User: The target is a TlpA disulfide reductase family protein from Achromobacter.

Target sequence: NPPPPPLVLPDLSGREQKLAAWRGNVVIVSFWATWCDPCRDEIPLMSAMAKRHREEGLRLVAVNVGEALGKITTFLAKWPVAGTVLHDRNSTVSKKWDAVGLPANYLVDRGGSIRHWHLGALDWKAANVTSVVTRMLRA

Starting nanobody, numbered sequentially along its chain: EVQLVESGGGLVQAGGSLRLSCVASGIIVDLNPMAWYRQPPGNERDWVATIFDDILNYADSVKGRFTVSRDNAKNTLYLQMNSLEPEDTATYYCWDPVNKIWGQGTLVTVSS

Predicted starting complex, target first:
């Protein structure tokens, strides 16, 4: 259970956000871009899951990799994220997290440790994915 | 199985109003991001509006004239269309991106 690499990035308003601020919650950290087709498919699914489990302490942190702010905001108008969107303008954080392909998804437990990760597309409706999330929420 | 059934389309004069409904089964509309699209004759489907939680977003062409809402007791999504223009003529669809399901559509014709 190594600690995750630092995640300190501005949100879309330019306000600095730190992963440590989500301690006490189970956090989905998802690296994405508007040009990434599987990422675009996953955002509504992750948002629906985050809303479903919000009172149980599930949070979504969606890290946009390397795109201009205008592209991000135009995309999010159609498909809002049920969580916080962070801007990794120069891809520095994504590289430290070894998010070398998109989508890259990480489940961080309430204590701040990465428990699960997956590079590439996930079916967030699949029982094996939902059971991992619910087990982490109960822990 | 997930089904989306639109209704409420018809012929309306320019400047008029119309309310479309999308009745859902197999999902709970409150839990998913949901959207309205429209397909003008001979054209591709265009995004119209999205509703998720308290977030309501609209295409620039309809902003201020259309309102999306939902009635959770009826598991129904609505599109209130005011100040209709001939350019709003289209088949209107609701869209569930979680399940990738379109409704069958309802035709709105706005006469000048």
């Amino acid at each position: 259970n190594p600690p995750p690499p630092p995640l300190v990035l501005p949100d879309l308003s330019g306000r600095e956000q730190k992963l440590a601020a989500w301690r006490g919650n189970v956090v989905i950290v998802s690296f994405w871009a508007t040009w990434c087709d599987p990422c675009r498919d996953e955002i509504p699914l992750m948002s629906a899951m985050a809303k479903r489990h919000r009172e149980e302490g599930l949070r979504l942190v969606a890290v946009n990799v390397g795109e201009a702010l205008g592209k991000i905001t135009t995309f999010l108008a159609k498909w809002p994220v049920a969580g916080t969107v962070l801007h990794d303008r120069n891809s520095t954080v994504s590289k430290k997290w070894d998010a070398v392909g998109l989508p890259a998804n990480y489940l961080v437990d309430r204590g701040g440790s990465i428990r699960h990760w997956h590079l590439g597309a996930l079916d967030w409706k699949a029982a094996n994915v939902t059971s991992v999330v619910t087990r982490m929420l109960r822990a | 199985e997930v089904q989306l059934v639109e209704s409420g389309g018809g012929l309306v004069q320019a400047g008029g109003s119309l309310r479309l409904s999308c009745v859902a089964s197999g999902i709970i509309v409150d839990l998913n991001p949901m959207a309205w699209y429209r397909q003008p004759p001979g054209n591709e489907r265009d995004w119209v509006a999205t509703i998720f939680d308290d977030i309501l977003n609209y295409a620039d062409s309809v902003k201020g004239r259309f309102t999306v809402s939902r009635d959770n007791a009826k598991n129904t999504l609505y599109l209130q269309m005011n100040s209709l223009e001939p350019e709003d003529t289209a088949t209107y669809y609701c869209w569930d991106p979680v399940n990738k399901i379109w409704g069958q559509g309802t035709l709105v014709t706005v006469s000048s």

Advisor: All structures and effects here are model predictions, untested by experiment.

User: Can you tell me if V98D/N99S makes this nanobody a weaker binder?

Advisor: Yes, it is predicted to be far weaker. In the starting CDR3, Val98 rests against the target's Pro44 and Leu45, and Asn99 hydrogen-bonds to target Lys125. The variant cannot be placed reliably on the target. A charged aspartate probably suits that nonpolar patch poorly, though the serine may also contribute.

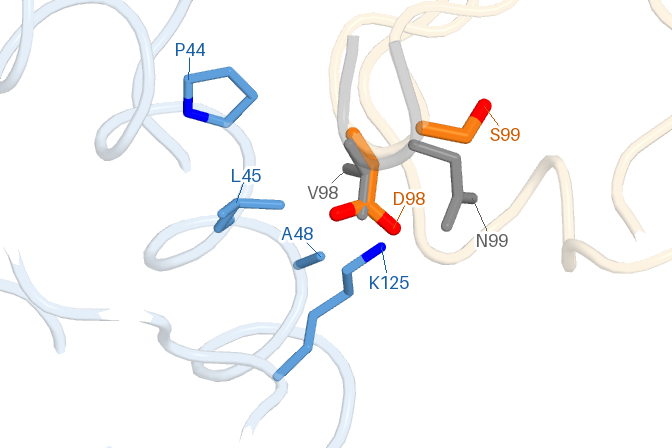
V98D/N99S, with old side chains in gray, new ones in orange, and target Pro44, Leu45, Ala48 and Lys125 in blue. The close-ups each come from a single predicted structure, whose polar contacts are dashed; the text goes by what most predictions agree on, which may be fewer bonds.

User: Does L31Q/V98L weaken binding?

Advisor: Yes, predicted binding is much weaker. Binder Leu31 in CDR1 only grazes the target's Ala48, Lys51 and Arg52. Glutamine makes that position polar, while leucine at 98 adds bulk beside target Pro44 and Leu45. No dependable binding arrangement emerges, and either substitution could be responsible.

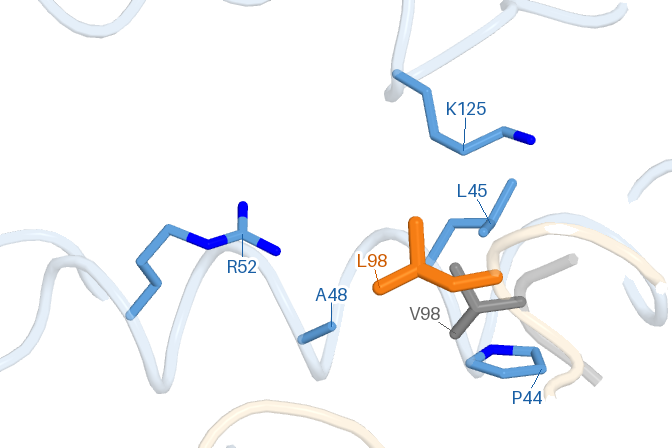
V98L near target Pro44, Leu45, Ala48, Arg52 and Lys125.

User: What is the net effect of F52G/D53G?

Advisor: A large net loss in computed binding. In CDR2, Phe52 lies against the target's Ser47, Lys51, Pro80 and Ala82, and Asp53 forms a salt bridge with that lysine. Glycines remove both side chains and may loosen the loop, which could explain why the variant finds no convincing placement.

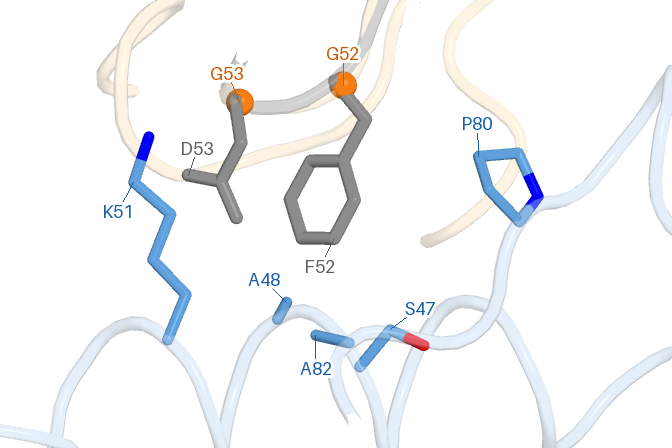
F52G/D53G overlaid on the earlier design's pose, with target Ser47, Lys51, Pro80 and Ala82.

User: I wonder whether D53Q/K100L makes it a weaker binder.

Advisor: Yes, far weaker in the model. Binder Asp53 pairs with target Lys51, and Lys100 in CDR3 pairs with target Asp41. Neither replacement is charged, and the binding mode becomes uncertain. Charge pairing seems to matter, though the two effects cannot be separated.

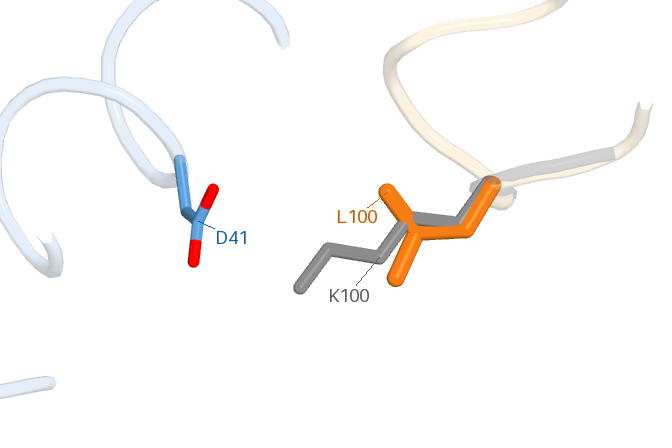
K100L overlaid on the earlier design's pose, with target Asp41.

User: Does A35I/F52L make it a weaker binder?

Advisor: No, it is predicted to be stronger, and it replaces the starting sequence as the working design. Leu52 gives up phenylalanine's contacts with target Ser47 and Lys51, and settles against the target loop of Pro80, Val81 and Ala82. At the end of CDR1, Ala35 has no lasting contact, whereas Ile35 brushes target Lys78 and Trp79. Leucine may fit the nonpolar loop better, but neither substitution is tried alone.

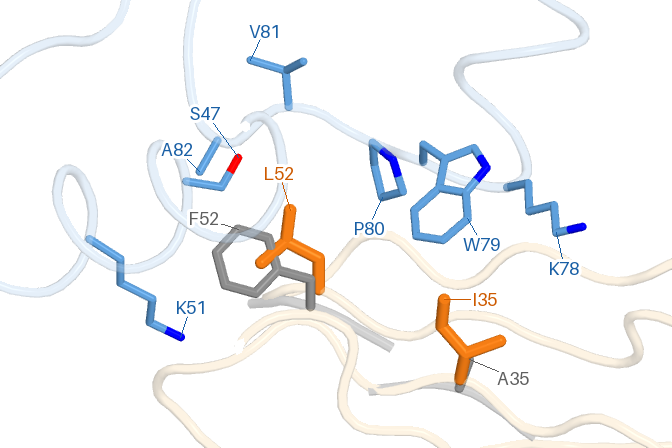
A35I/F52L with target Ser47, Lys51 and the stretch from Lys78 to Ala82.

User: What is the net effect of adding L31I?

Advisor: A net gain in predicted binding, so it joins the working design. Where leucine only skims the target's Ala48, Lys51 and Arg52, isoleucine sits snugly against them. The two side chains are the same size, so branching nearer the backbone probably matches this helix surface better.

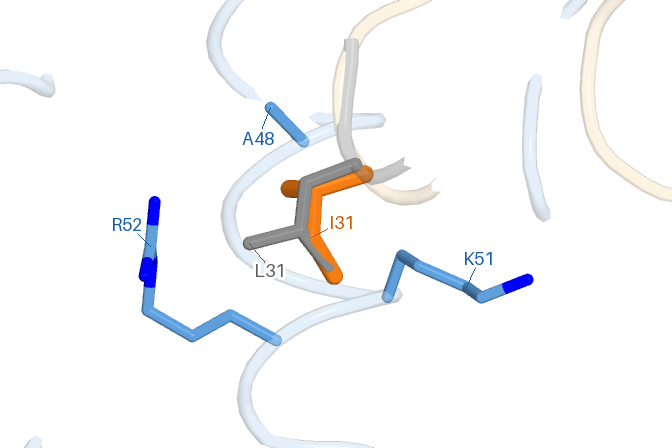
L31I beside target Ala48, Lys51 and Arg52.

User: Could you tell me if I55V/N57S weakens binding?

Advisor: Not weaker, just about equivalent in the prediction, and the working design stays as it is. In CDR2, Ser57 preserves asparagine's contact with target Ala77, including the hydrogen bond to its backbone. Val55 hardly reaches target Pro80, which Ile55 leans on, and a salt bridge from binder Asp53 to target Arg54 disappears. These losses appear tolerable.

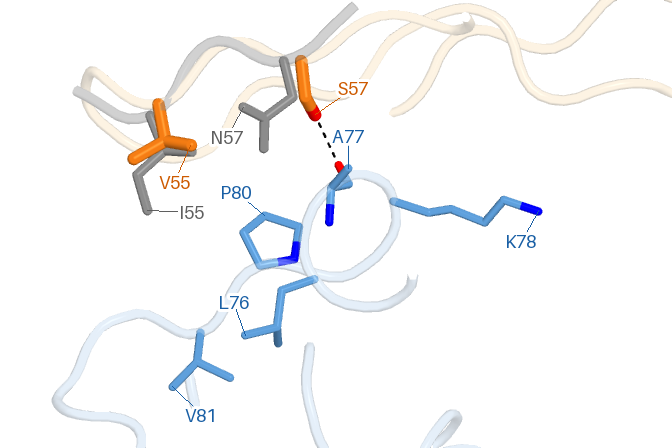
I55V/N57S near target Ala77, Lys78, Pro80 and Val81.

User: Does I55L/P97L make it a weaker binder?

Advisor: Yes, it is modelled as much weaker. Leu55 only brushes target Pro80 and Val81, while Leu97 in CDR3 meets target Pro44 and Trp79 just as proline does. Reduced contact at 55 is tolerated in I55V/N57S, so the contacts do not explain a drop this large.

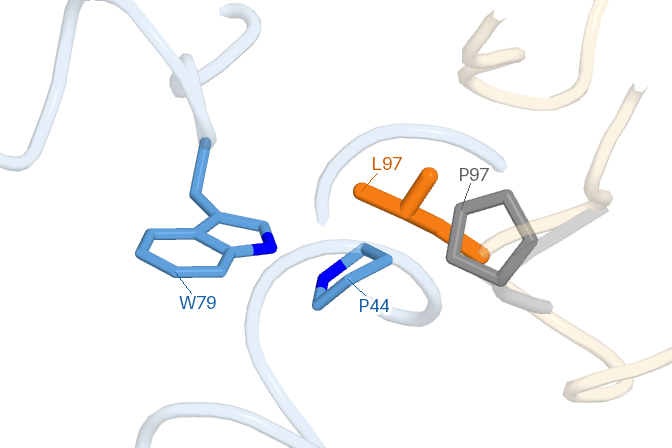
P97L with target Pro44 and Trp79.

User: What is the net effect of N99E?

Advisor: Essentially none on predicted binding, so it is not kept. Asparagine's hydrogen bond to target Lys125 becomes a salt bridge from glutamate. The added attraction may be offset by the cost of drawing charged groups away from water.

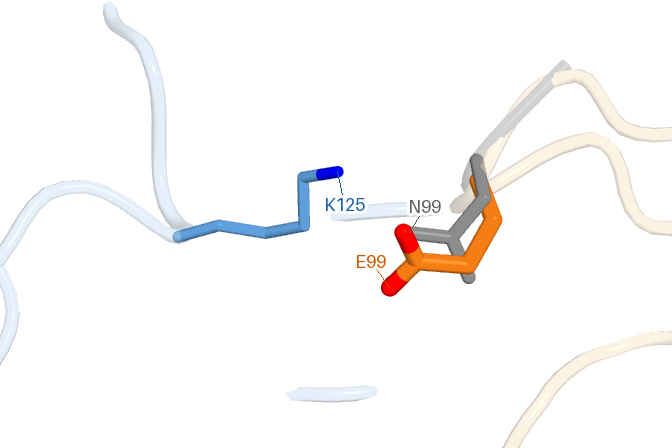
N99E beside target Lys125.

User: I wonder if V98F gives a weaker binder.

Advisor: Yes, a far weaker one by prediction. Valine touches target Pro44, Leu45 and Lys125 in the working design. Phenylalanine trades Pro44 for target Ala48, and its backbone hydrogen-bonds to Lys125. Meanwhile binder Asn99 loses its bond to that lysine, and binder Asp30 loses its salt bridge to target Lys51. The ring seems too bulky to fit without disturbing other contacts.

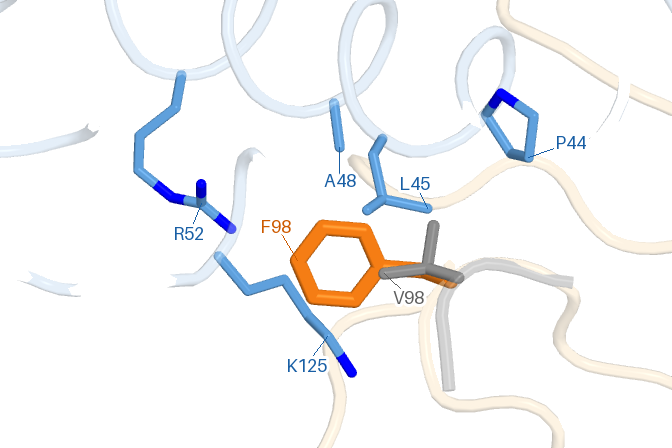
V98F among target Pro44, Leu45, Ala48 and Lys125.

User: Does P97Q/N99E weaken binding?

Advisor: No, computed binding is stronger, and both substitutions enter the working design. Gln97 keeps proline's contact with target Pro44 but not Trp79, while Glu99 again forms a salt bridge with target Lys125. Since N99E alone is neutral, the gain points to glutamine, by itself or together with the glutamate. Its contacts do not show why.

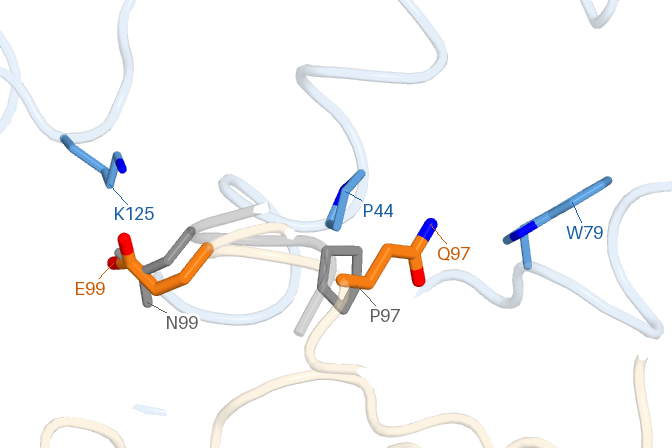
P97Q/N99E with target Pro44, Trp79 and Lys125.

User: What is the net effect when the working design takes on T50V/K100N?

Advisor: A net loss in predicted binding. In CDR2, Val50 still touches target Lys78 and Pro80, but lacks the hydroxyl through which threonine bonds to the Lys78 backbone. Asn100 gives up the salt bridge to target Asp41. Binder Tyr37 and Gln97 gain hydrogen bonds to target Lys78, and binder Trp95 meets target Trp79, but these apparently fail to compensate.

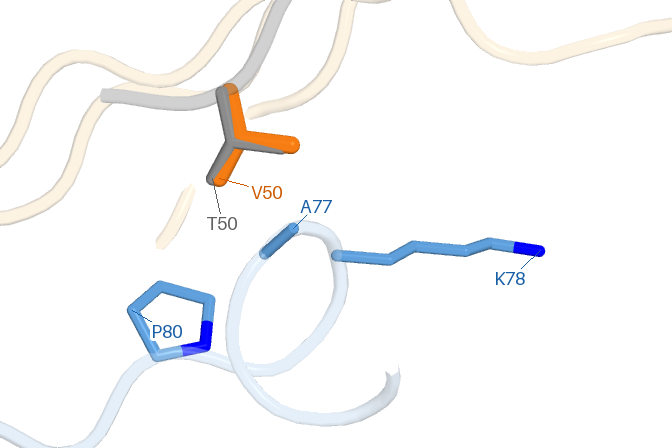
T50V near target Ala77, Lys78 and Pro80.

User: Can you tell me whether I31L/N32K makes it weaker?

Advisor: Yes, it is expected to bind far more weakly. Leu31 retains target Lys51 and Arg52 but loses Ala48, which binder Asn32 also grazes, and Lys32 finds no stable partner. Binder Pro33 parts from target Pro44, and binder Asp53 from target Arg54. Undoing L31I probably contributes, and a lysine near this positively charged helix may add to the cost.

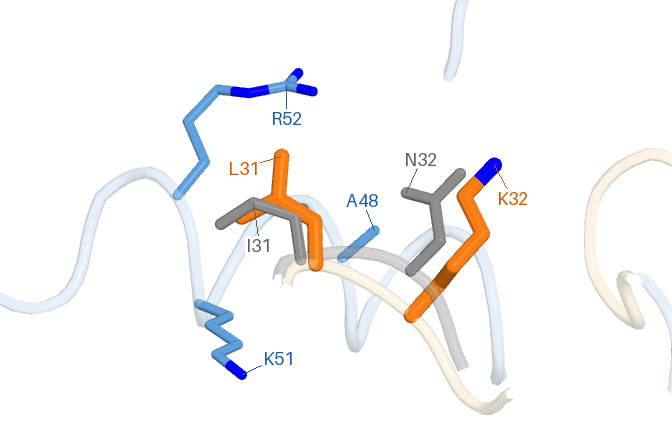
I31L/N32K beside target Ala48, Lys51 and Arg52.

User: Does I28L/I35T make it a weaker binder?

Advisor: No, a stronger one in the model, and it becomes the working design. Position 28 in CDR1 makes no persistent target contact with either side chain, and Thr35 drops isoleucine's light touch on target Lys78 and Trp79. Elsewhere, binder Trp95 now rests on Trp79, and binder Gln97 hydrogen-bonds to the Lys78 backbone. The benefit looks indirect, perhaps from letting CDR3 settle, and cannot be assigned to either substitution.

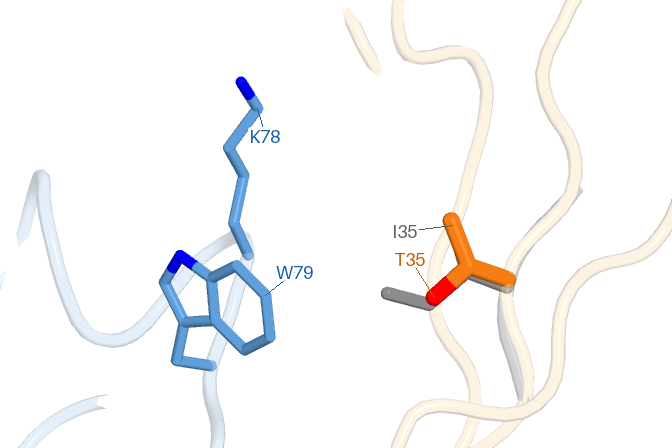
I35T with target Lys78 and Trp79.

User: What is the net effect of D30Q/V98A?

Advisor: A net loss in computed binding. In CDR1, Gln30 keeps the backbone hydrogen bond to target Lys51 but loses aspartate's salt bridge. Ala98 still meets target Pro44 and Leu45, though with a smaller side chain. Either change could outweigh the apparent gains: binder Leu52 and Lys100 nestle against target Lys51 and Asp41 respectively, and binder Arg70 no longer sits near the like charge of Lys51.

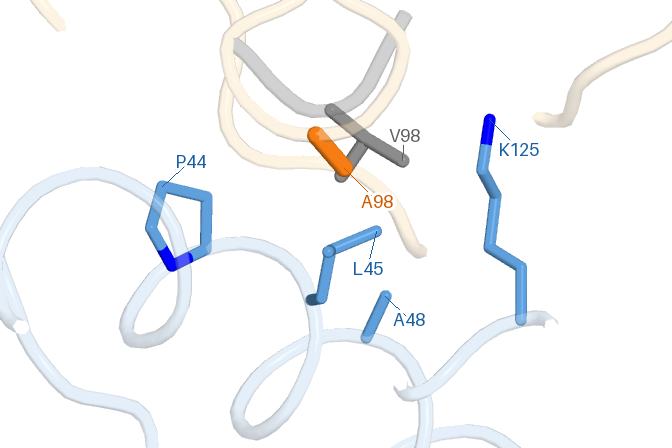
V98A near target Pro44, Leu45, Ala48 and Lys125.

User: Which design is best overall?

Advisor: The working design carrying I28L/L31I/A35T/F52L/P97Q/N99E. It is predicted to bind far better than the start, with a confidently modelled interface.

Its sequence: EVQLVESGGGLVQAGGSLRLSCVASGILVDINPMTWYRQPPGNERDWVATILDDILNYADSVKGRFTVSRDNAKNTLYLQMNSLEPEDTATYYCWDQVEKIWGQGTLVTVSS

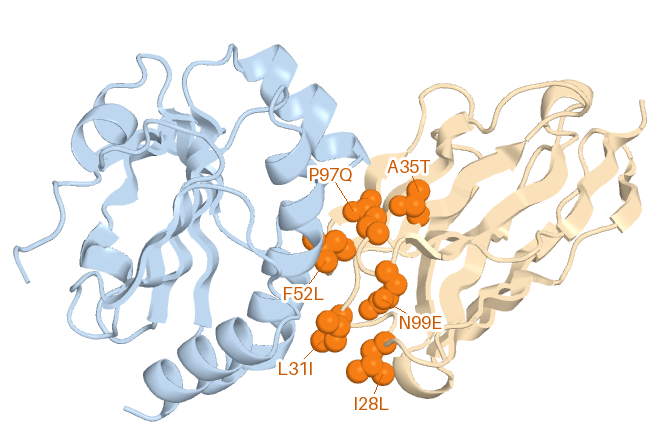
The final complex, with the target pale blue, the binder pale orange, and side chains that differ from the start as orange spheres.

User: What does this target want from a binder?

Advisor: The predictions favor medium-sized aliphatic side chains at three sites: Ile31 against target Ala48, Lys51 and Arg52; Val98 against target Pro44 and Leu45; and, on evidence from a paired substitution, Leu52 along target Pro80 to Ala82.

They also favor hydrogen-bond donors facing the target's backbone, with binder Thr50 and Gln97 reaching Lys78, and asparagine or serine at 57 reaching Ala77. Alongside, the binder's framework Trp47 covers those two residues, and its Trp95 meets target Trp79. Complementary charges complete the site: binder Asp30 and Asp53 for target Lys51, and binder Lys100 for target Asp41. At binder position 99, swapping asparagine for glutamate makes little difference by itself.

The clearest thing to avoid is an aromatic ring at 98. Variants with aspartate, leucine or alanine there also fare worse in the predictions, as do those that neutralize 30, 53 or 100, put glycines at 52 and 53, or introduce Lys32, Val50 or Leu97. Each of those carries two substitutions, so the individual warnings are less certain.